Editing a nanobody against a coenzyme Q-binding protein

The target is a COQ10 START domain-containing protein from unclassified Gammaproteobacteria, possibly a single domain of it: MYALVNNIEAYPDFLSWCKTAQVTNKSETHLQATIAVEVGKIKQSFSTGNTMRPGRSINMQLVEGPFRFLSGCWRFEPQANQSCQIRLVIEFEFKNKLLKLALSHTFNHIMESMVDAFTRRAVEIYGKR

The starting binder is a nanobody of 114 residues: QVQLQESGGGLVQAGGSLRLSCAASGSTFPILAAGWYRQAPGKQREFVAISNSRIAEYAGSVKGRFTISRDNAKNTVYLQMNSLEPEDTAVYYCNVLIVSSDYWGQGTQVTVSA

Folding the sequences together gives this model.
């Protein structure tokens, strides 16, 4: 699961809202990601600085976008029988009332669907037996 | 480049009406959301009205008196102001979202005399 979530450039392949995804300045513990969102008439881009503990967590902090702040954390917890539980916590606020009115519905839906989207993708890639 | 042209301000007696207009030019893309803010001398800018295609919201002090609307064919946002009071005196600013950027008008003066 960690490797799948940290492979940000593959997001357009399976996330319907993700038009493009670019990664720069990548190391084992840091990268910058730029995500282009396209849903209906909504076309937005944002960038995060990510700090990783490989196999354990990915912390995301806003670099640029329609937000006053955005922070998030993926956590990957090993379980019995070599399974992995994943959790996502995201907090964000849009820059102003205008952006909030225009974007809240779309972004809330995206954020609420993230864990399920990656879980389904993992079954597609790894879970066929 | 997107440019906003505000108009419709001026001097009006209490109880009167004005309609502010904010026309966007330099873009073929529609306004996704729009709002109006105002700033009286010596005060902070305050929210007046905001809308998108589904809903509109108003500051409590203007509910029932002001109506935000727009004409998508003209890429223009309106603020209808009725039953004006001296406390409504301020510079009014429009704010519009087009694609991924928001834009502010230069402001238009509204003065309500007793």
């Amino acid at each position: 699961m960690y490797a799948l979530v940290n492979n940000i450039e593959a997001y357009p392949d399976f996330l319907s809202w993700c038009k493009t995804a670019q990664v720069t300045n990548k190391s084992e513990t840091h990268l910058q990601a730029t995500i282009a969102v396209e849903v209906g008439k909504i076309k937005q881009s944002f960038s995060t600085g990510n700090t990783m503990r490989p196999g354990r967590s990915i912390n995301m902090q806003l670099v640029e976008g329609p937000f006053r702040f955005l922070s998030g954390c993926w956590r990957f917890e090993p379980q019995a029988n070599q399974s992995c539980q994943i959790r996502l916590v995201i907090e964000f606020e849009f820059k102003n009332k205008l952006l909030k009115l225009a974007l809240s519905h779309t972004f809330n839906h995206i954020m609420e669907s993230m864990v399920d989207a990656f879980t389904r993708r993992a079954v597609e890639i790894y879970g066929k037996r | 480049q997107v440019q906003l042209q505000e108009s419709g301000g001026g001097l009006v007696q209490a109880g009167g009406s004005l309609r502010l207009s904010c026309a966007a030019s330099g873009s073929t893309f529609p306004i996704l959301a729009a709002g109006w803010y105002r700033q009286a001398p010596g005060k902070q800018r305050e929210f007046v009205a905001i809308s998108n295609s589904r809903i509109a919201e108003y500051a409590g002090s203007v509910k029932g008196r002001f109506t935000i609307s727009r004409d998508n064919a003209k890429n223009t946002v309106y603020l209808q102001m009725n039953s004006l009071e001296p406390e409504d005196t301020a510079v009014y600013y429009c704010n519009v979202l087009i694609v991924s950027s928001d834009y502010w008008g230069q402001g238009t003066q509204v003065t309500v005399s007793a």

The site on the target has two parts. One consists of strand residues Glu38, Ile42, Lys43 and Gln44, with Gly40 and Lys41 in a loop. The other runs from loop residue Asn96 into a largely hydrophobic helical surface of Lys97, Leu98, Leu99, Leu101, Ala102 and Leu103.

All structures and changes in binding here come from computation, and none from measurement. Numbering is sequential along each chain, with no antibody scheme. Each variant is built on and compared with the reference, the best design so far.

Binder Leu32 in CDR1 rests against target Lys41, and Ile55 in CDR2 against target Leu101. What does p.Leu32Phe + p.Ile55Leu do?

Result: The predicted effect is negative. The variant cannot be placed reliably on the target, so its contacts are unknown. The phenyl ring may be too bulky, but this pair alone cannot separate the edits.

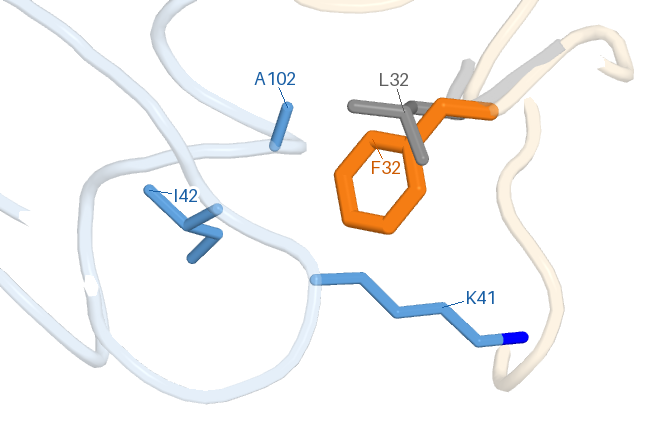
The p.Leu32Phe edit, with the old side chain gray, the new one orange, and target Lys41, Ile42 and Ala102 blue. Here and below, any dashes link polar atoms that lie close in one sampled model; some don't hold up in repeat predictions, and the text doesn't count them.

In CDR3, binder Val99 hydrogen-bonds through its backbone to target Gln44. Does trimming it with p.Val99Ala matter?

Result: The edit is predicted to be neutral, and the reference stays. Alanine keeps the backbone bond, which suggests that valine's side chain adds little.

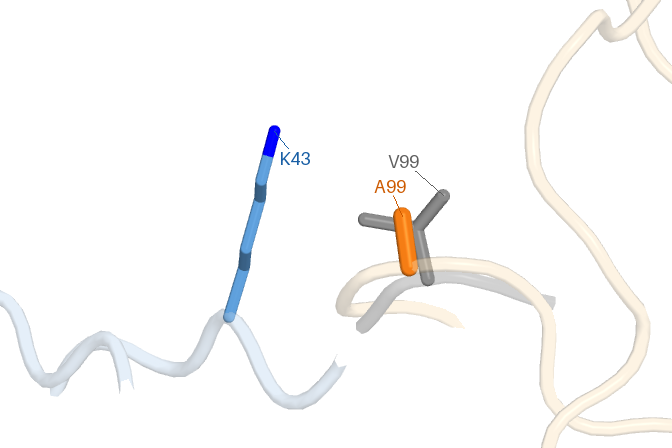
The p.Val99Ala edit beside target Lys43.

What if binder Ile55, lying against target Leu101, loses a carbon through p.Ile55Val?

Result: The modelled interaction is about the same, and the edit is not kept. Valine still reaches Leu101, so the extra carbon seems dispensable.

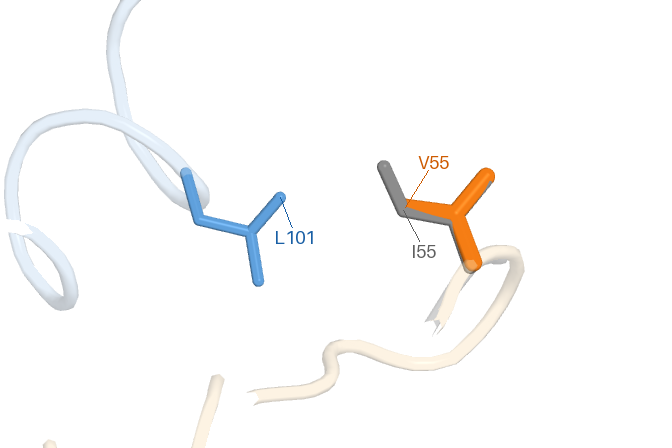
The p.Ile55Val edit beside target Leu101.

In CDR3, binder Ser100 only grazes target Lys43 and Gln44, as binder Asp102 does target Asn96 and Leu98. How does p.Ser100Arg + p.Asp102Ser fare?

Result: The pair is predicted to impair binding, and no dependable complex emerges. Both edits make the loop more positive, which may suit a lysine-bearing site poorly, though either could be responsible.

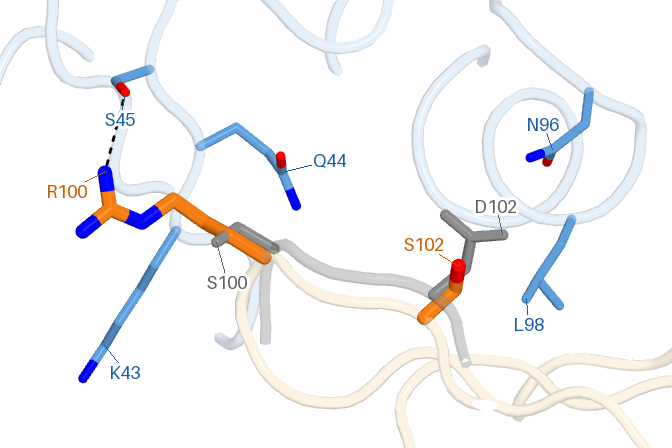
The p.Ser100Arg + p.Asp102Ser edits with target Lys43, Gln44, Ser45, Asn96 and Leu98.

Does the contact between binder Ile55 and target Leu101 depend on where the side chain branches, which p.Ile55Leu changes?

Result: Predicted binding hardly moves, and the reference stands. Leucine makes the same contact. This points to Phe32, alone or in combination, as the likely trouble in the first variant.

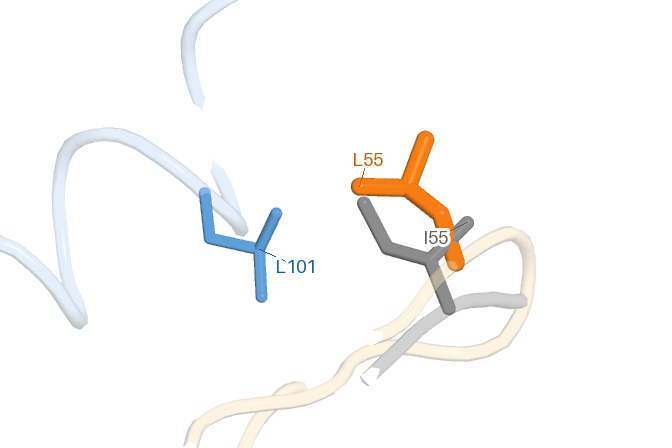
The p.Ile55Leu edit beside target Leu101.

Binder Asp102 sits at the fringe of target Asn96 and Leu98. What happens when p.Asp102Asn removes its charge?

Result: The edit is expected to reduce affinity, and the binder's placement becomes uncertain. Since the two side chains are similar in size, the negative charge probably matters, although the contacts do not show why.

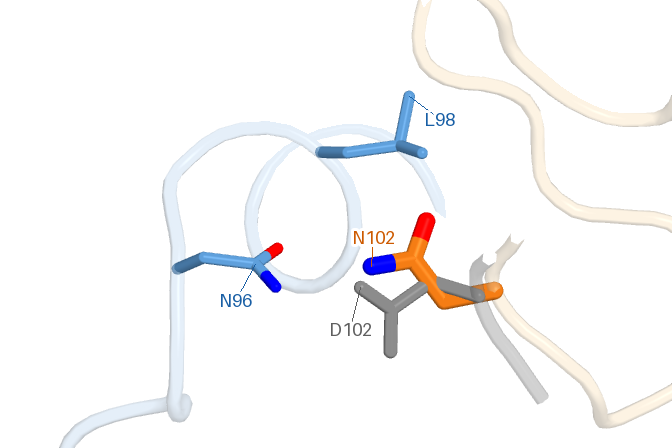
The p.Asp102Asn edit with target Asn96 and Leu98.

Binder Ser51 in CDR2 makes only glancing contact with target Leu101. What follows from p.Ser51Asp?

Result: It is predicted to be deleterious, with no trustworthy arrangement to inspect. One possibility is that a carboxylate is costly to shield from water so near a hydrophobic surface.

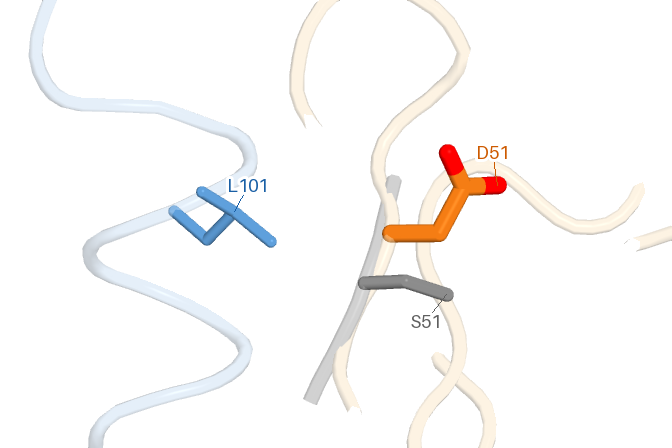
The p.Ser51Asp edit beside target Leu101.

Next door, binder Asn52 leans on target Leu101 and hydrogen-bonds to its backbone. How does the hydrophobic replacement p.Asn52Val compare?

Result: The modelled interaction gets weaker, and the new contacts cannot be assigned. Valine's side chain cannot form a hydrogen bond, so losing that link is a plausible cause.

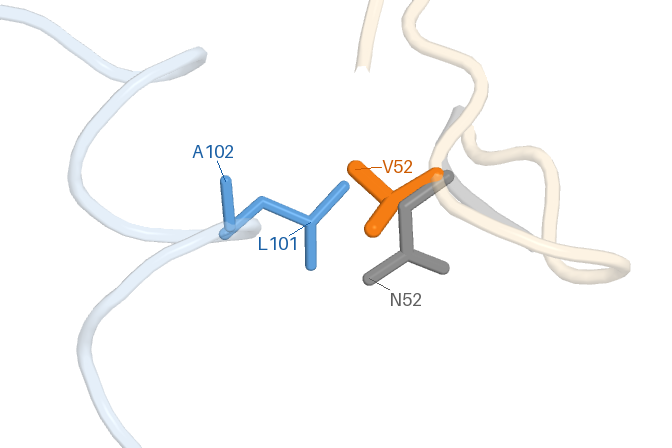
The p.Asn52Val edit with target Leu101 and Ala102.

Binder Leu97 in CDR3 nestles against Leu98 and Leu99 of the target helix. What does an aromatic ring do here, in p.Leu97Tyr?

Result: The edit is predicted to improve binding, and this variant becomes the reference. Tyr97 keeps both leucine contacts, extends to target Ala102 and Leu103, and hydrogen-bonds to target Gln44. Nearby, binder Val99 trades its bond to Gln44 for a backbone-to-backbone bond with target Lys43, while the backbone of binder Ser100 takes up Gln44. Tyrosine probably suits this spot because its ring covers the hydrophobic helix while its hydroxyl can reach the polar strand.

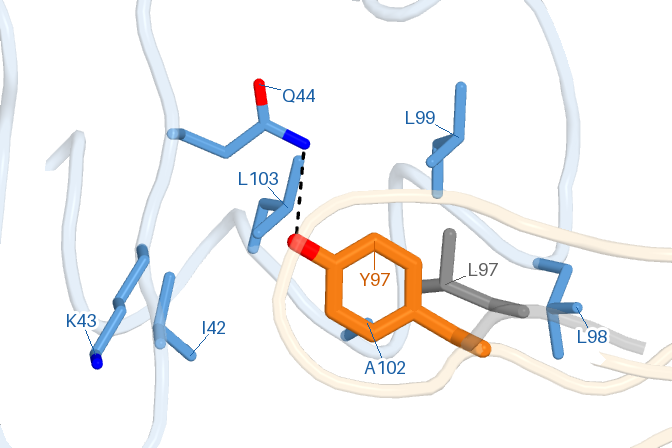
The p.Leu97Tyr edit among target Gln44, Leu98, Leu99, Ala102 and Leu103.

In CDR2, binder Asn52 bonds to the backbone of target Leu101, and Arg54 lies against target His105. What comes of p.Asn52Tyr + p.Arg54Gln?

Result: The predicted effect is strongly negative. Tyr52 touches target Leu101 and Ala102 but lacks the hydrogen bond, and Gln54 finds no lasting partner. Binder Pro30, Ala33 and Ile55 lose contact with target Lys41, Ala102 and Leu101 respectively, although binder Asp102 gains target Leu99. Such scattered changes suggest that the binder shifts, but neither edit can be blamed alone.

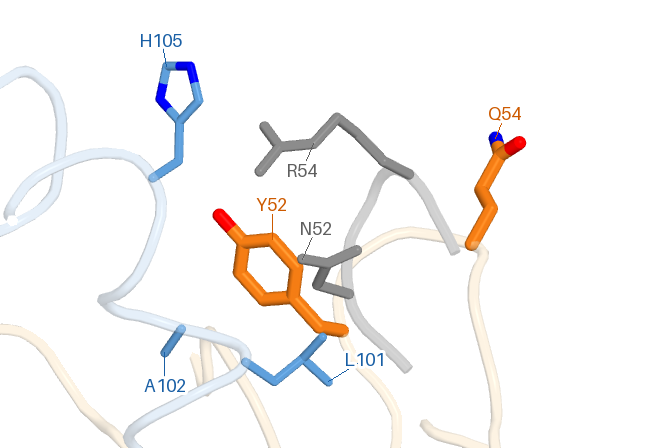
The p.Asn52Tyr + p.Arg54Gln edits with target Leu101, Ala102 and His105.

Binder Asp102 still scarcely reaches target Asn96 and Leu98. What if p.Asp102Glu lengthens it by one carbon?

Result: The modelled interaction gets stronger, and Glu102 joins Tyr97 in the reference. It hydrogen-bonds to target Asn96 and lies along target Leu98 and Leu99. The longer chain seems to bring the carboxylate within bonding range while preserving the charge that serine and asparagine lack.

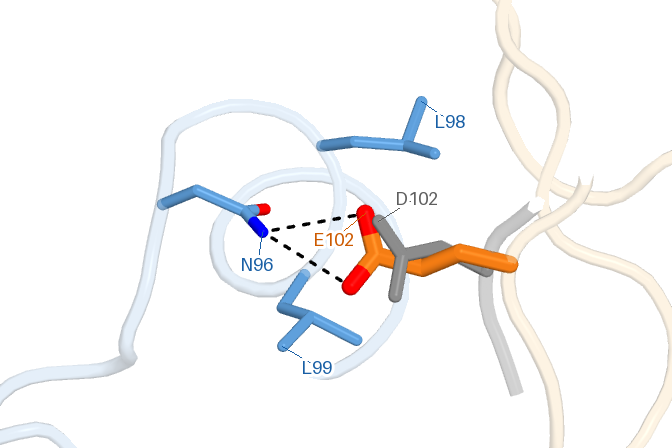
The p.Asp102Glu edit with target Asn96, Leu98 and Leu99.

Binder Tyr97 and Glu102 both cover target Leu98 and Leu99, and bond to target Gln44 and Asn96 respectively. What is the effect of p.Tyr97Arg + p.Glu102Arg?

Result: The pair is expected to reduce affinity greatly, and the model settles on no reliable binding geometry. Two positive side chains are probably ill matched to a leucine-rich patch flanked by lysines, though their separate shares are unknown.

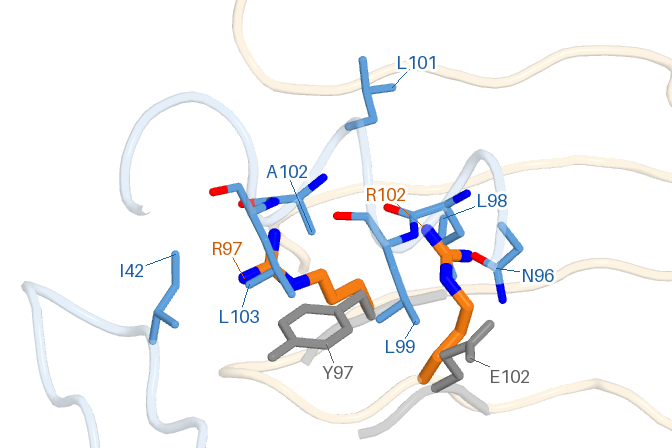
The p.Tyr97Arg + p.Glu102Arg variant laid onto the earlier design's pose, with target Asn96, Leu98, Leu99, Ala102 and Leu103.

Binder Ser100 now touches target Lys43, and its backbone bonds to target Gln44. How does the strand receive p.Ser100Tyr?

Result: The edit is predicted to impair binding. Tyr100 contacts both residues, and its backbone bonds to that of Lys43 in place of Gln44. Binder Tyr97 also gains a bond to the Lys43 backbone, but binder Val99 loses its own, and binder Ala33 leaves target Leu101. The ring may force a less favorable pairing of loop and strand, so added contacts need not mean a gain.

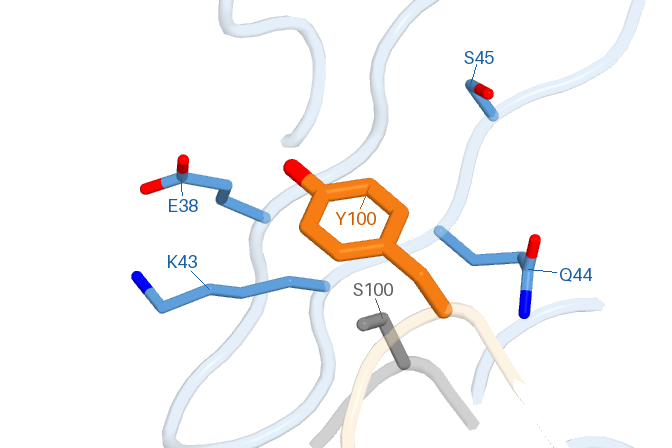
The p.Ser100Tyr edit with target Glu38, Lys43, Gln44 and Ser45.

Binder Ile55 still meets target Leu101. Does p.Ile55Val behave differently with Tyr97 and Glu102 in place?

Result: It is again predicted to be neutral, and Ile55 stays. Valine now only brushes Leu101, which suggests that this contact contributes little.

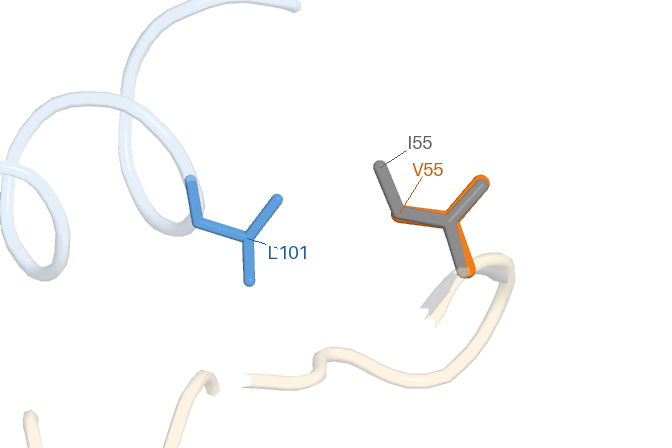
The p.Ile55Val edit next to target Leu101.

Binder Tyr97 spans target Gln44, Leu98, Leu99, Ala102 and Leu103. With Glu102 present, what does the reversal p.Tyr97Leu do?

Result: The modelled interaction gets much weaker. Leucine retains only target Leu98 and Leu99. Binder Ala33 and Asn95 lose target Leu101 and Leu98 respectively, and binder Val99 loses its backbone bond to target Lys43. Tyrosine therefore appears to position its neighbors as well as making its own contacts.

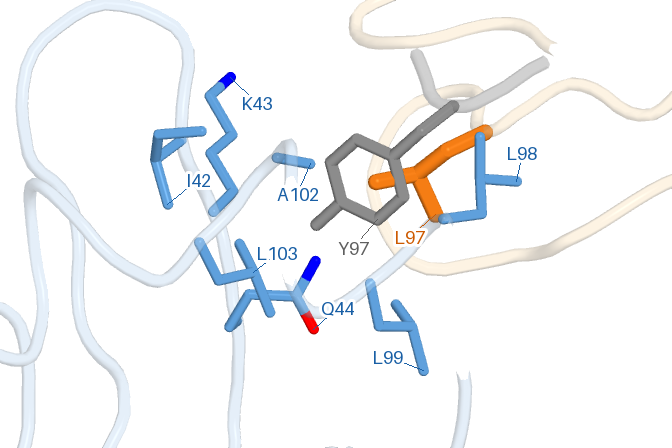
The p.Tyr97Leu edit among target Gln44, Leu98, Leu99, Ala102 and Leu103.

Binder Pro30 in CDR1 sits against target Lys41. What happens when p.Pro30Phe exchanges one ring for another?

Result: The edit is predicted to be strongly deleterious. Phenylalanine still touches Lys41, so the contacts do not explain the loss. Proline's restricted backbone may help to shape CDR1.

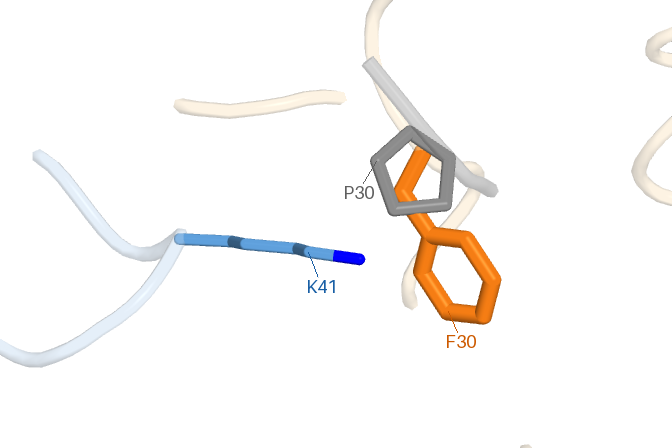
The p.Pro30Phe edit beside target Lys41.

Binder Leu32 now contacts target Lys41 and Ile42, while binder Val99 touches target Lys43 and pairs with its backbone. What does p.Leu32Ile + p.Val99Arg bring?

Result: The predicted effect is positive, and both edits enter the reference. Ile32 keeps target Ile42 and exchanges Lys41 for Ala102. Arg99 retains the backbone pairing and stretches along target Glu38, Lys41, Ile42 and Lys43, forming a salt bridge with Glu38 and hydrogen bonds to the backbones of Gly40 and Lys41. A long side chain with a positive, hydrogen-donating tip plausibly suits that acid and loop, but neither edit is tested alone, so the credit belongs to the pair.

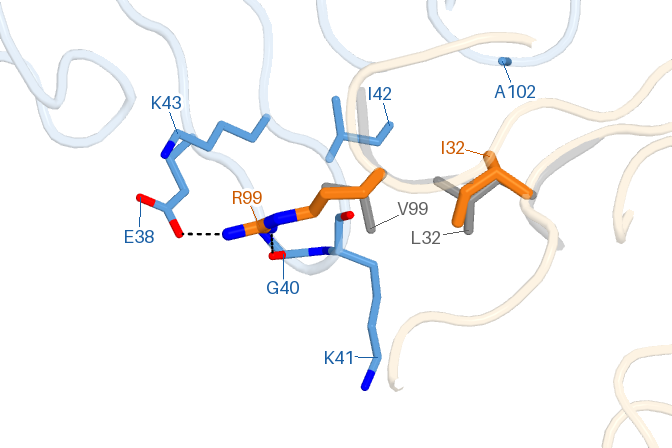
The p.Leu32Ile + p.Val99Arg edits with target Glu38, Gly40, Lys41, Ile42, Lys43 and Ala102.

The best design overall carries p.Leu32Ile + p.Leu97Tyr + p.Val99Arg + p.Asp102Glu. It is predicted to bind far better than the start, and its interface is modelled with confidence.

Its sequence is: QVQLQESGGGLVQAGGSLRLSCAASGSTFPIIAAGWYRQAPGKQREFVAISNSRIAEYAGSVKGRFTISRDNAKNTVYLQMNSLEPEDTAVYYCNVYIRSSEYWGQGTQVTVSA

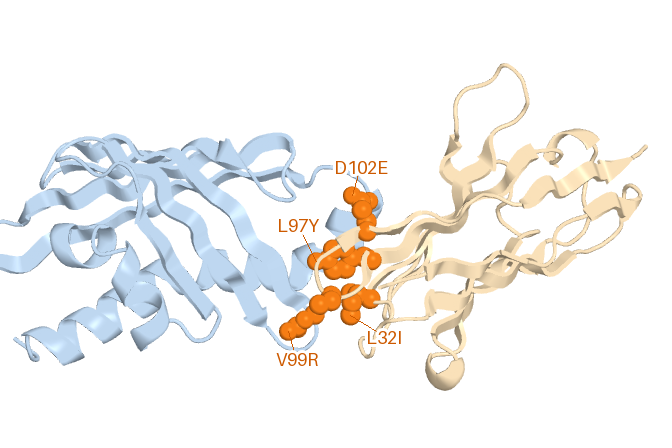
The whole final complex, with the target pale blue, the binder pale orange, and side chains that differ from the start as orange spheres.

What, then, does this target want from a binder? The predictions favor a CDR3 that engages helix and strand together. The clearest support is for tyrosine at binder position 97, covering the helix leucines and bonding to target Gln44, and for glutamate at 102, an acid long enough to reach target Asn96. Arginine at binder position 99, facing target Glu38 and the adjoining loop, is favored together with aliphatic isoleucine at 32.

Around these, the predictions favor keeping binder Pro30, the small serines at 51 and 100, and Asn52 with its bond to the target backbone. Binder Ala33, Phe47, Ile50 and Asn95 also line the helix, though no variant tests them, and position 55 accepts isoleucine, leucine or valine about equally.

The predictions count against an aromatic ring at binder position 30 or 100, an acid at 51, valine at 52, a return to leucine at 97, and loss of the negative charge at 102. On the evidence of paired edits only, they also disfavor phenylalanine at 32, tyrosine at 52 with glutamine at 54, and arginine at 97, 100 or 102.